Designing a minibinder against a histidine phosphatase family protein

The target, a histidine phosphatase family protein from Betaproteobacteria, possibly a single domain of it: MHQREREQLHIRAEPSELPSRKILSTSLSILCVRHGQSTANAGASTTDPGKIPLSETGHSQARRWAESLEQPPSLIVVSPFLRTRQTAAPLQDRFPNVPMEIWPIHEFTYLSPIKSAGTTAAQRRPRVESYWAAGDVNFEDGDGSESFAMFMTRVNAAKHKLEALQPVEAQAVVCVGHGQFWQALRAVMQGSIVDINAEAMGHFKHLEENEAIANASGFTAWWTGDTWCNIKPV

The starting binder, 72 residues long: SDRDDYKSSIRSYLRLFANLLKKSSSSYVYYYYYMALFFDGSDLDLSDDDKKLLEALKEYAEEHRDEFEDFS

Structure prediction before any mutation:
Amino acid sequence: MHQREREQLHIRAEPSELPSRKILSTSLSILCVRHGQSTANAGASTTDPGKIPLSETGHSQARRWAESLEQPPSLIVVSPFLRTRQTAAPLQDRFPNVPMEIWPIHEFTYLSPIKSAGTTAAQRRPRVESYWAAGDVNFEDGDGSESFAMFMTRVNAAKHKLEALQPVEAQAVVCVGHGQFWQALRAVMQGSIVDINAEAMGHFKHLEENEAIANASGFTAWWTGDTWCNIKPV
Amino acid sequence: SDRDDYKSSIRSYLRLFANLLKKSSSSYVYYYYYMALFFDGSDLDLSDDDKKLLEALKEYAEEHRDEFEDFS
Repeated sequence: MHQREREQLHIRAEPSELPSRKILSTSLSILCVRHGQSTANAGASTTDPGKIPLSETGHSQARRWAESLEQPPSLIVVSPFLRTRQTAAPLQDRFPNVPMEIWPIHEFTYLSPIKSAGTTAAQRRPRVESYWAAGDVNFEDGDGSESFAMFMTRVNAAKHKLEALQPVEAQAVVCVGHGQFWQALRAVMQGSIVDINAEAMGHFKHLEENEAIANASGFTAWWTGDTWCNIKPV
Repeated sequence: SDRDDYKSSIRSYLRLFANLLKKSSSSYVYYYYYMALFFDGSDLDLSDDDKKLLEALKEYAEEHRDEFEDFS
């Protein structure tokens, strides 16, 4: 909802501060879904995070998700990582004329994949704990990793690219991505992360610990041209 | 300020790209290719050196597109 519209109403809106009906009919509708279960989510060791495939459970999740959509999307967006492309494949099969784009919405890679090659999640745990305990937004582990500040910059870039899309009535833009990326994107859409600083990093960690996004789950959102609204889990 | 953040982020990614090429670790370069595409339409005031690195990233990714878009 526009800040100006809320201020002009003179009445505090009840639990939903929904945009006007006219604004909703011209608003961009977005569905962000985390990829299906991967072999790494099922406990397998990993070497290249971009090549981790879906498990059999993940493929089943992807098929069911594709069947659940009642309307074709106006656009399908995936990350460069295999598991998002595999999750989108049943949807693309169902709606083959829908364009598909690859955006840099891949998972936050804060530990070097080169340094982490051939290790399990359990083996990486001390480095994970040390990273988050330090809370350094500019820390770079090196060799294929990114700092929190770099990660949040590409999250904000994705938000701005979505804001530039042309709405198509009754059709959503469907984005298949990753848990931490979706958590950060939702936070910047909601305004709960604005500045990229230590406080934002701590808030992000809190969201990860308390509001985790499950495989094949996510959120919907609406962009009115001025504000993000109706941000709801799915 | 948002443009300054993008410029700083692009420079950091270009530095990571250069380091990965030195180590012959091409598996991760395609992440930065999609970053380059994302930022390519931006009105950024990049240095000549940063522009050269950005173009090198795009050329490398186009030459190796089949590698990172084919997981079979």

The binder's first helix lies along the target's M150 and T153 and reaches an acidic loop holding E140, D143 and E146. Its second helix crosses the target's P80, P104 and R154, while its third comes near K51 and R85. Nothing here has been tested in the laboratory: the structures and all changes in binding are computed.

1. What happens when the binder takes M35T and F39L in its second helix and S72N at its tail? The modelled interface improves. T35 keeps methionine's contact with the target's R154 but gives up P104. L39 settles against the target's T153, whereas phenylalanine only grazed A157, and position 72 stays free. Smaller side chains may let the helix sit more comfortably, though no single mutation can take the credit. All three are carried forward.

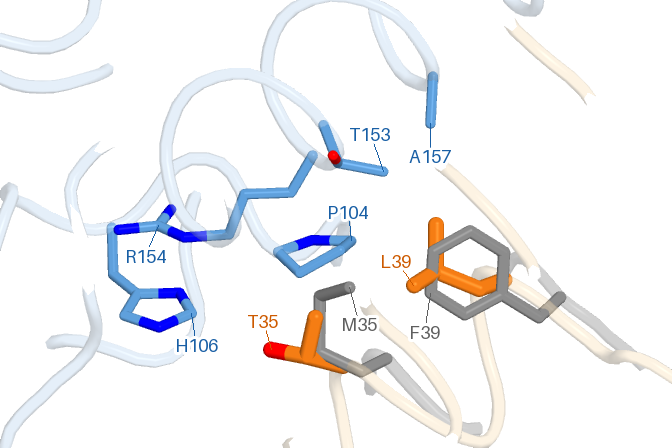
M35T and F39L near the target's P104, T153, R154 and A157, with old side chains gray, new ones orange and target residues blue. Each close-up shows one of several predicted models, with close polar atoms joined by dashes; the text goes by what most predictions agree on, which may be fewer bonds.

2. How does the binder respond to F38L, also in the second helix? It is predicted to bind far more weakly, and no reliable bound structure emerges. Phenylalanine rests against the target's W103, P104, A157 and K161. Leucine is hydrophobic too, but probably cannot cover this patch as a broad, flat ring does. F38 stays.

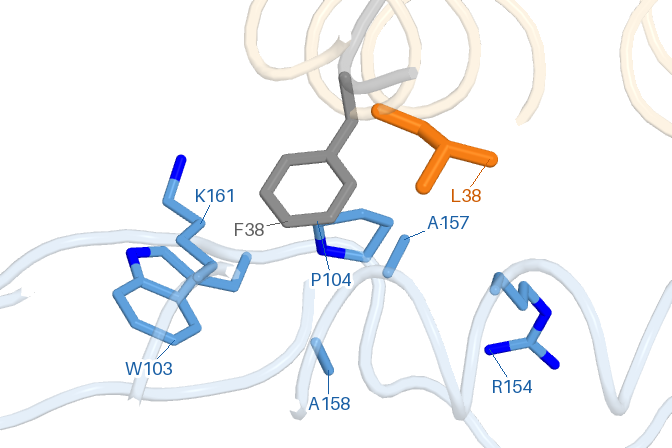
F38L beside the target's W103, P104, A157 and K161.

3. What about S25E, in the binder loop after the first helix, together with E62Q in the third helix? This design is predicted to bind more tightly and becomes the best design so far. Neither position touches the target consistently, before or after, so the contacts do not explain the gain.

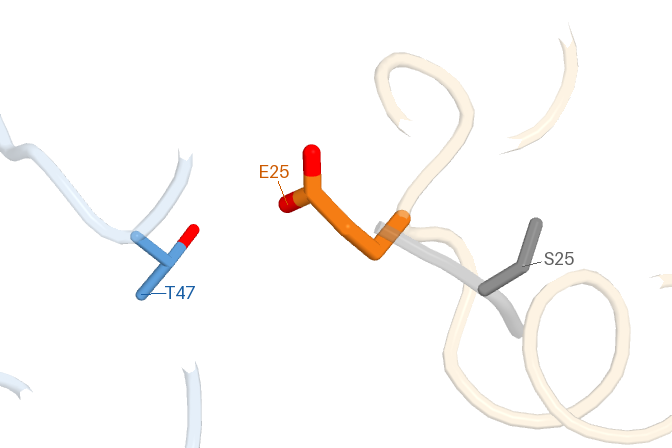
S25E with the target's T47.

4. Where do D5I in the first helix and T35L in the second lead? The modelled interface deteriorates, and both are dropped. I5 makes firmer contact with the target's I196 than aspartate did, but L35 trades the target's R154 for P104. The binder's Y6 also loses its contact with the target's A157 and its hydrogen bond to H160. The added hydrophobic bulk may shift the helices, with either mutation responsible.

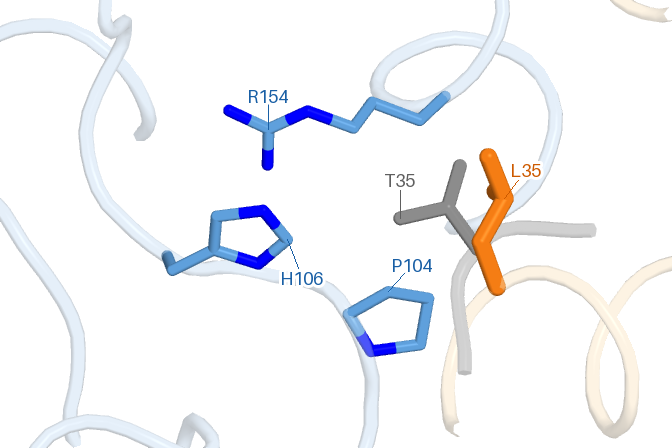
T35L near the target's P104, H106 and R154.

5. And if the only mutation is T35W? Predicted binding becomes much weaker, with no dependable placement on the target. Threonine fits against the target's R154, and tryptophan's double ring is probably too large for that space. T35 remains.

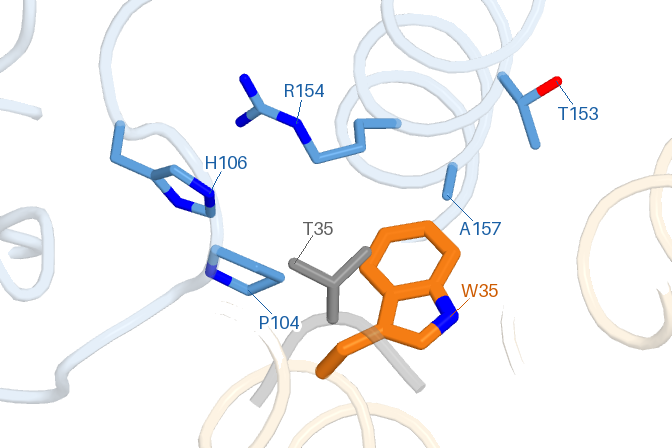
T35W among the target's P104, H106, T153 and R154.

6. What does S9Y do in the binder's first helix? The modelled interface deteriorates sharply, leaving the binder's position uncertain. Serine sits against the target's T153 and forms a hydrogen bond with it. Tyrosine also has a hydroxyl, but carries it at the far end of a ring, which likely disturbs this close approach. Serine is kept.

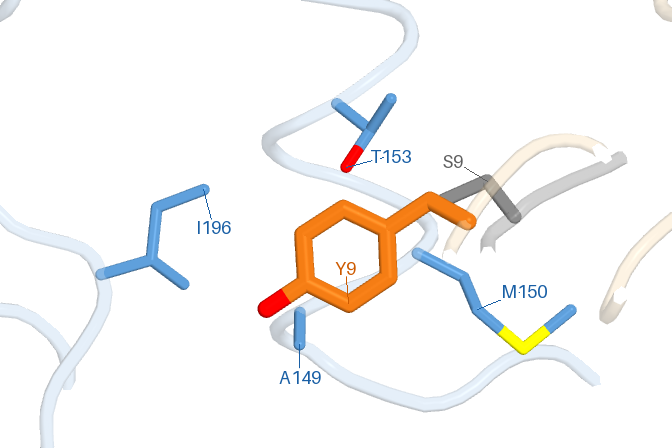
S9Y near the target's A149, M150 and T153.

7. How does a design combining Y28I in the loop, F38L and F71E near the tail fare? It is predicted to bind much more weakly, has no credible docked arrangement and is set aside. The binder's Y28 had formed a hydrogen bond to the target's T47 backbone and touched D48, P49, P113 and G144; isoleucine lacks its hydroxyl and reach. F71 had only brushed the target's R85 and I102. Since F38L is damaging alone, the result says little about the other two.

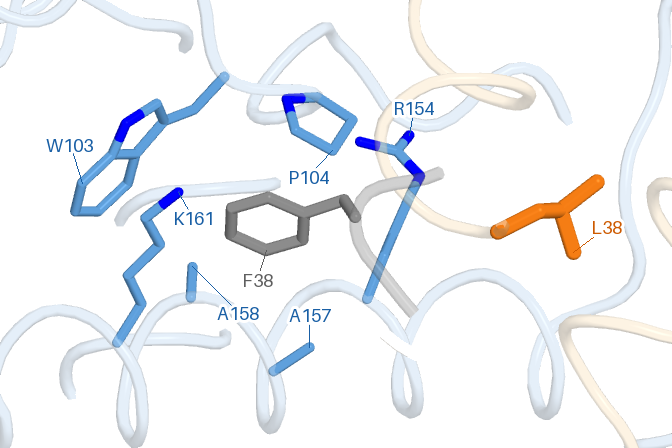
F38L overlaid on the earlier design's pose, with the target's W103, P104 and A158.

8. What follows from E69L and F71Y, both in the third helix? The modelled interface deteriorates. L69 skims the target's R85 and I102, where glutamate had no lasting contact, and Y71 moves from the edge of those residues onto L82. Meanwhile the binder's Y28 loses the target's D48. The modest gains at the tail may not repay that loss, and neither mutation is kept.

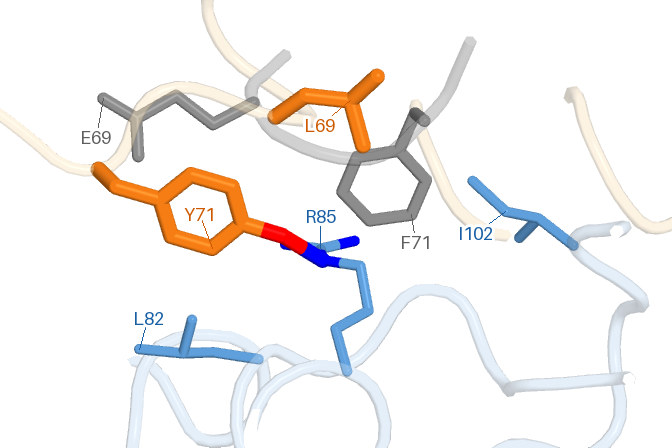
F71Y and E69L near the target's L82, R85 and I102, with the old binder overlaid on the new pose.

9. What is the effect of pairing L16K in the first helix with T35A? Binding is predicted to be far weaker, and the complex cannot be modelled convincingly. L16 lies loosely by the target's E140, D143 and M150, where a positive charge might seem welcome. Alanine, however, strips away most of the side chain that meets the target's R154. Either mutation could be the cause, and both are discarded.

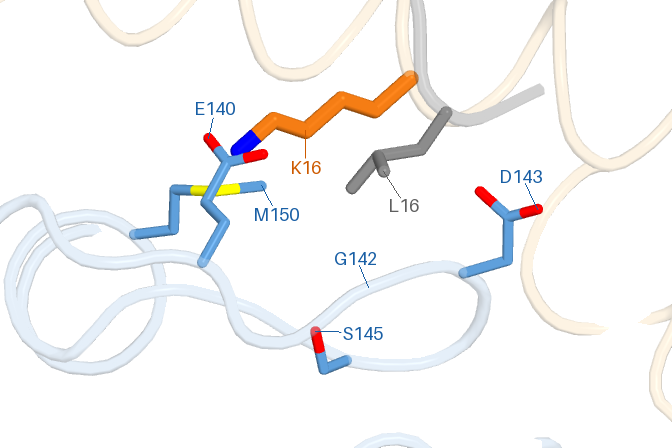
L16K overlaid on the earlier design's pose, with the target's E140, D143 and M150.

10. Where does the binder stand with D5I, S9Y and L20M, all in its first helix? The modelled interface deteriorates severely, with no trustworthy binding geometry. Beforehand, D5 lightly touches the target's T153 and I196, S9 bonds to T153, and L20 leans on D143. S9Y alone is enough for such a loss, so the other mutations cannot be judged. None is retained.

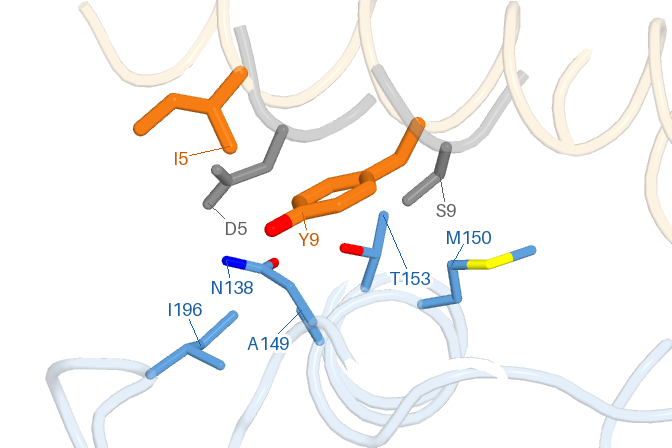
S9Y and D5I near the target's M150, T153 and I196.

11. What comes of D2R and F71E, at opposite ends of the binder? Tighter binding is predicted, making this the best design so far. Aspartate hardly reached the target's H160, but the longer arginine lies against it and forms a hydrogen bond. E71 replaces a loosely placed ring with a salt bridge to the target's K51. These polar contacts plausibly outweigh the lost hydrogen bond between the binder's S9 and the target's T153, though their shares are unknown.

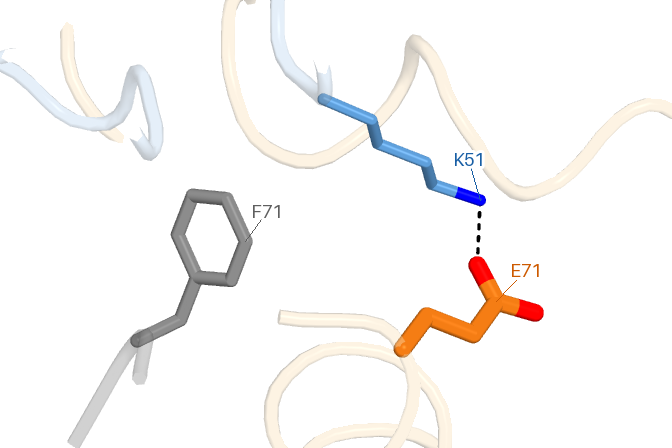
F71E and the target's K51, with the old binder overlaid on the new pose.

12. How do K23L in the first helix, Y28S in the loop and L39Q in the second helix play out? The design is predicted to bind far more weakly, and its placement is unresolved. Leucine cannot keep K23's salt bridge to the target's D143. Serine is too short to span the target's D48, P113, I114 and G144 as Y28 does, and glutamine puts a polar group where L39 meets the target's T153. Any of these could matter, and all are rejected.

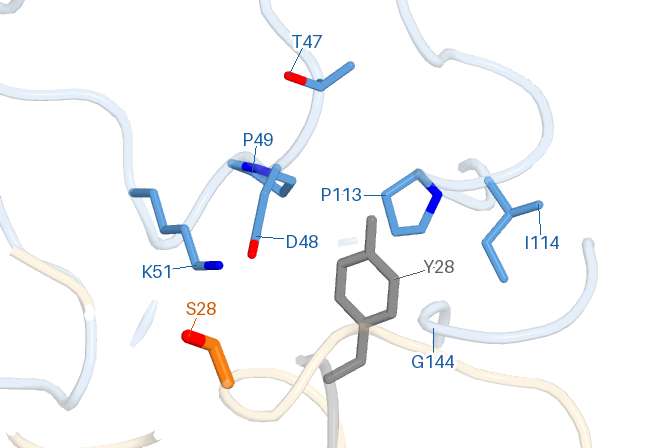
Y28S overlaid on the earlier design's pose, with the target's D48, P113, I114 and G144.

13. What does L16Q do by itself? The modelled interface improves, and the mutation is carried forward. Leucine only brushed the target's acidic loop, while glutamine forms hydrogen bonds to E140 and the backbone of G144 and S145. The binder's Y32 gives up its own bond to that S145 backbone. An amide can both donate and accept hydrogen bonds, which likely suits this polar loop. The earlier lysine came with T35A, so it offers no clean comparison.

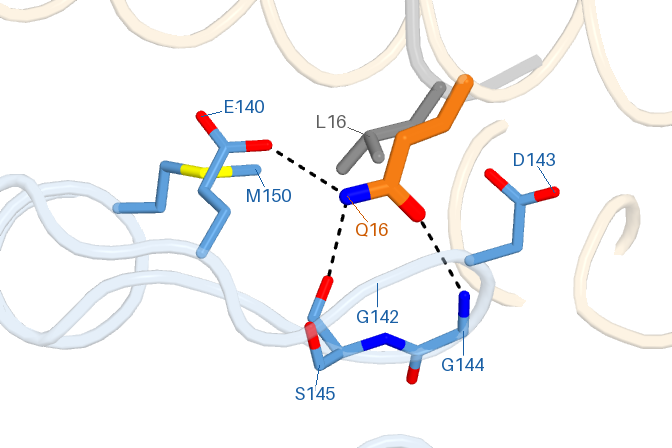
L16Q beside the target's E140, G144 and S145.

14. What if S9Y and S12K in the first helix are combined with E69L? Predicted binding weakens greatly, so the design is dropped. Y9 touches the target's A149 as well as T153, and K12 keeps M150 while adding a salt bridge to E140. L69 retains a backbone hydrogen bond to the target's R85 and rests against R85 and I102. Yet the binder's R2 loses the target's H160, and its Y6 loses A157, suggesting that tyrosine levers the start of the helix away.

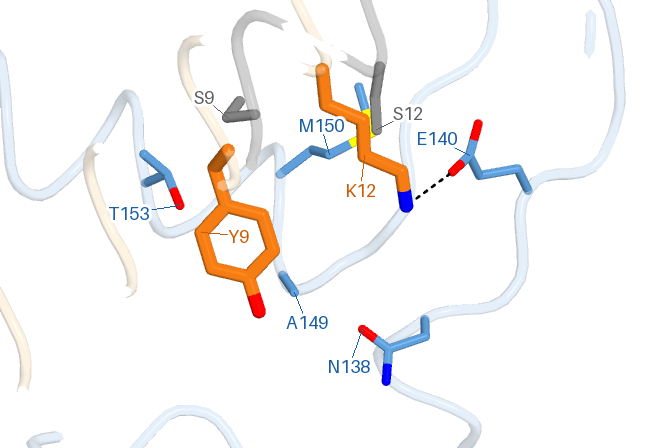
S9Y and S12K near the target's E140, A149, M150 and T153.

15. How do S9Y and S12K behave without E69L? The modelled interface again deteriorates markedly, so the loss does not require E69L. Y9 spreads over the target's A149, M150 and T153, and K12 again pairs with E140. The binder's R2 no longer lies against the target's H160, and its Q16 and Y28 lose their contacts with G144. The salt bridge apparently cannot offset the bulk at position 9, and both serines stay.

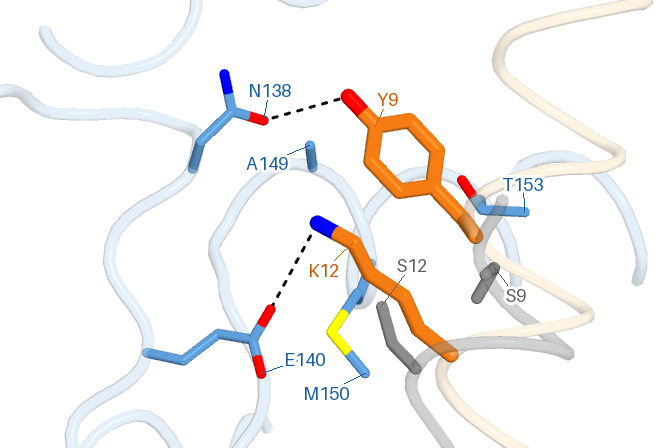
S9Y and S12K with the target's E140, M150 and T153.

16. What results from N19K in the first helix, along with F38L and E69L? Much weaker binding is predicted, and none of them is adopted. K19 turns a glancing contact with the target's D143 into a salt bridge, while L69 touches I102 but loses the backbone bond to R85. L38 still reaches the target's P104, A157 and K161 but misses W103 and A158. This supports the idea that leucine underfills the patch.

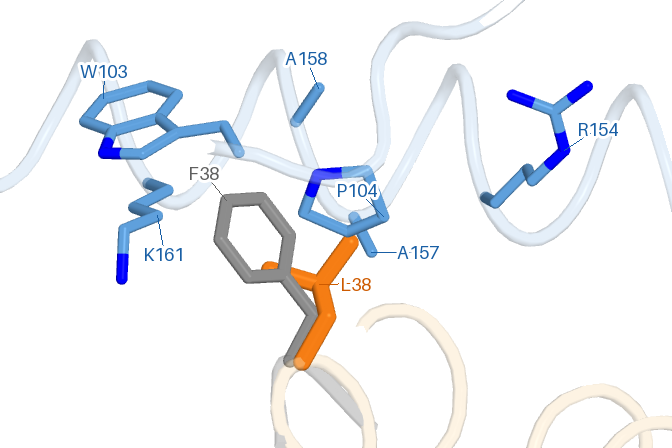
F38L among the target's W103, P104, A157, A158 and K161.

17. How does the binder fare with S8K in its first helix, plus S9Y and F38L? The modelled interface deteriorates steeply, and the best design so far stands. Position 8 stays clear of the target with either side chain. Y9 covers the target's A149, M150 and T153, L38 again misses W103 and A158, and the binder's L39 loses T153. S9Y and F38L are each harmful alone and probably account for the result.

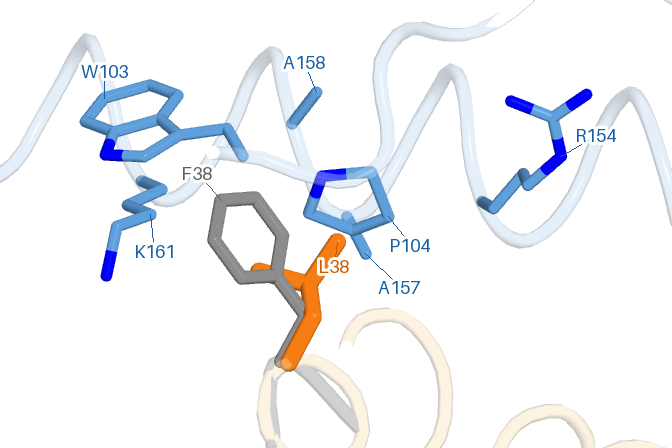
F38L with the target's W103, P104 and A158.

The best design overall is design 13, which carries D2R, L16Q, S25E, M35T, F39L, E62Q, F71E and S72N: SRRDDYKSSIRSYLRQFANLLKKSESSYVYYYYYTALFLDGSDLDLSDDDKKLLEALKEYAQEHRDEFEDEN

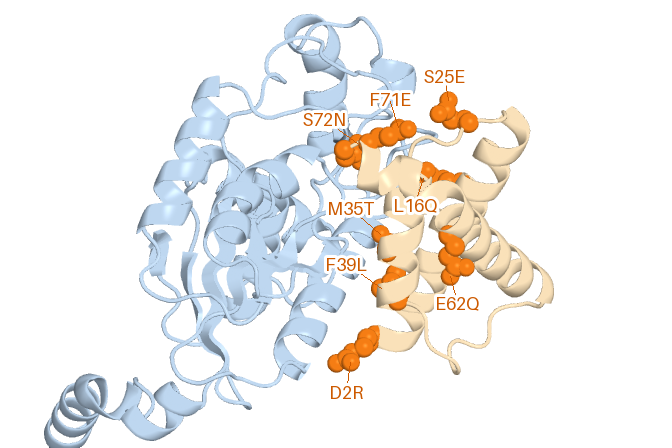
The final complex, with the target pale blue, the binder pale orange and side chains that differ from the start shown as orange spheres.

This design is predicted to bind far more tightly than the starting binder, with a confidently modelled interface. The predictions favor an aromatic ring at binder position 38, covering the target's W103, P104, A157, A158 and K161. They also favor compact side chains along that target helix: serine at binder position 9 against T153, and threonine at 35 against R154. The binder's L39 meets T153 too, though its benefit is never isolated.

At the target's acidic loop, the predictions favor polar partners, most clearly the binder's Q16, alongside salt bridges from its R15 to E140 and its K23 to D143. The binder's Y28, Y30, Y31 and Y34 cover the target's surface around D48, P80, I102 and P113, but none is tested alone. Arginine at binder position 2, reaching the target's H160, helps in combination with E71, whose salt bridge to the target's K51 is not a steady feature of the final model.

The predictions argue against leucine at binder position 38, tyrosine at 9 and tryptophan at 35. New contacts elsewhere, even well-matched salt bridges, do not rescue the designs carrying Y9 or L38.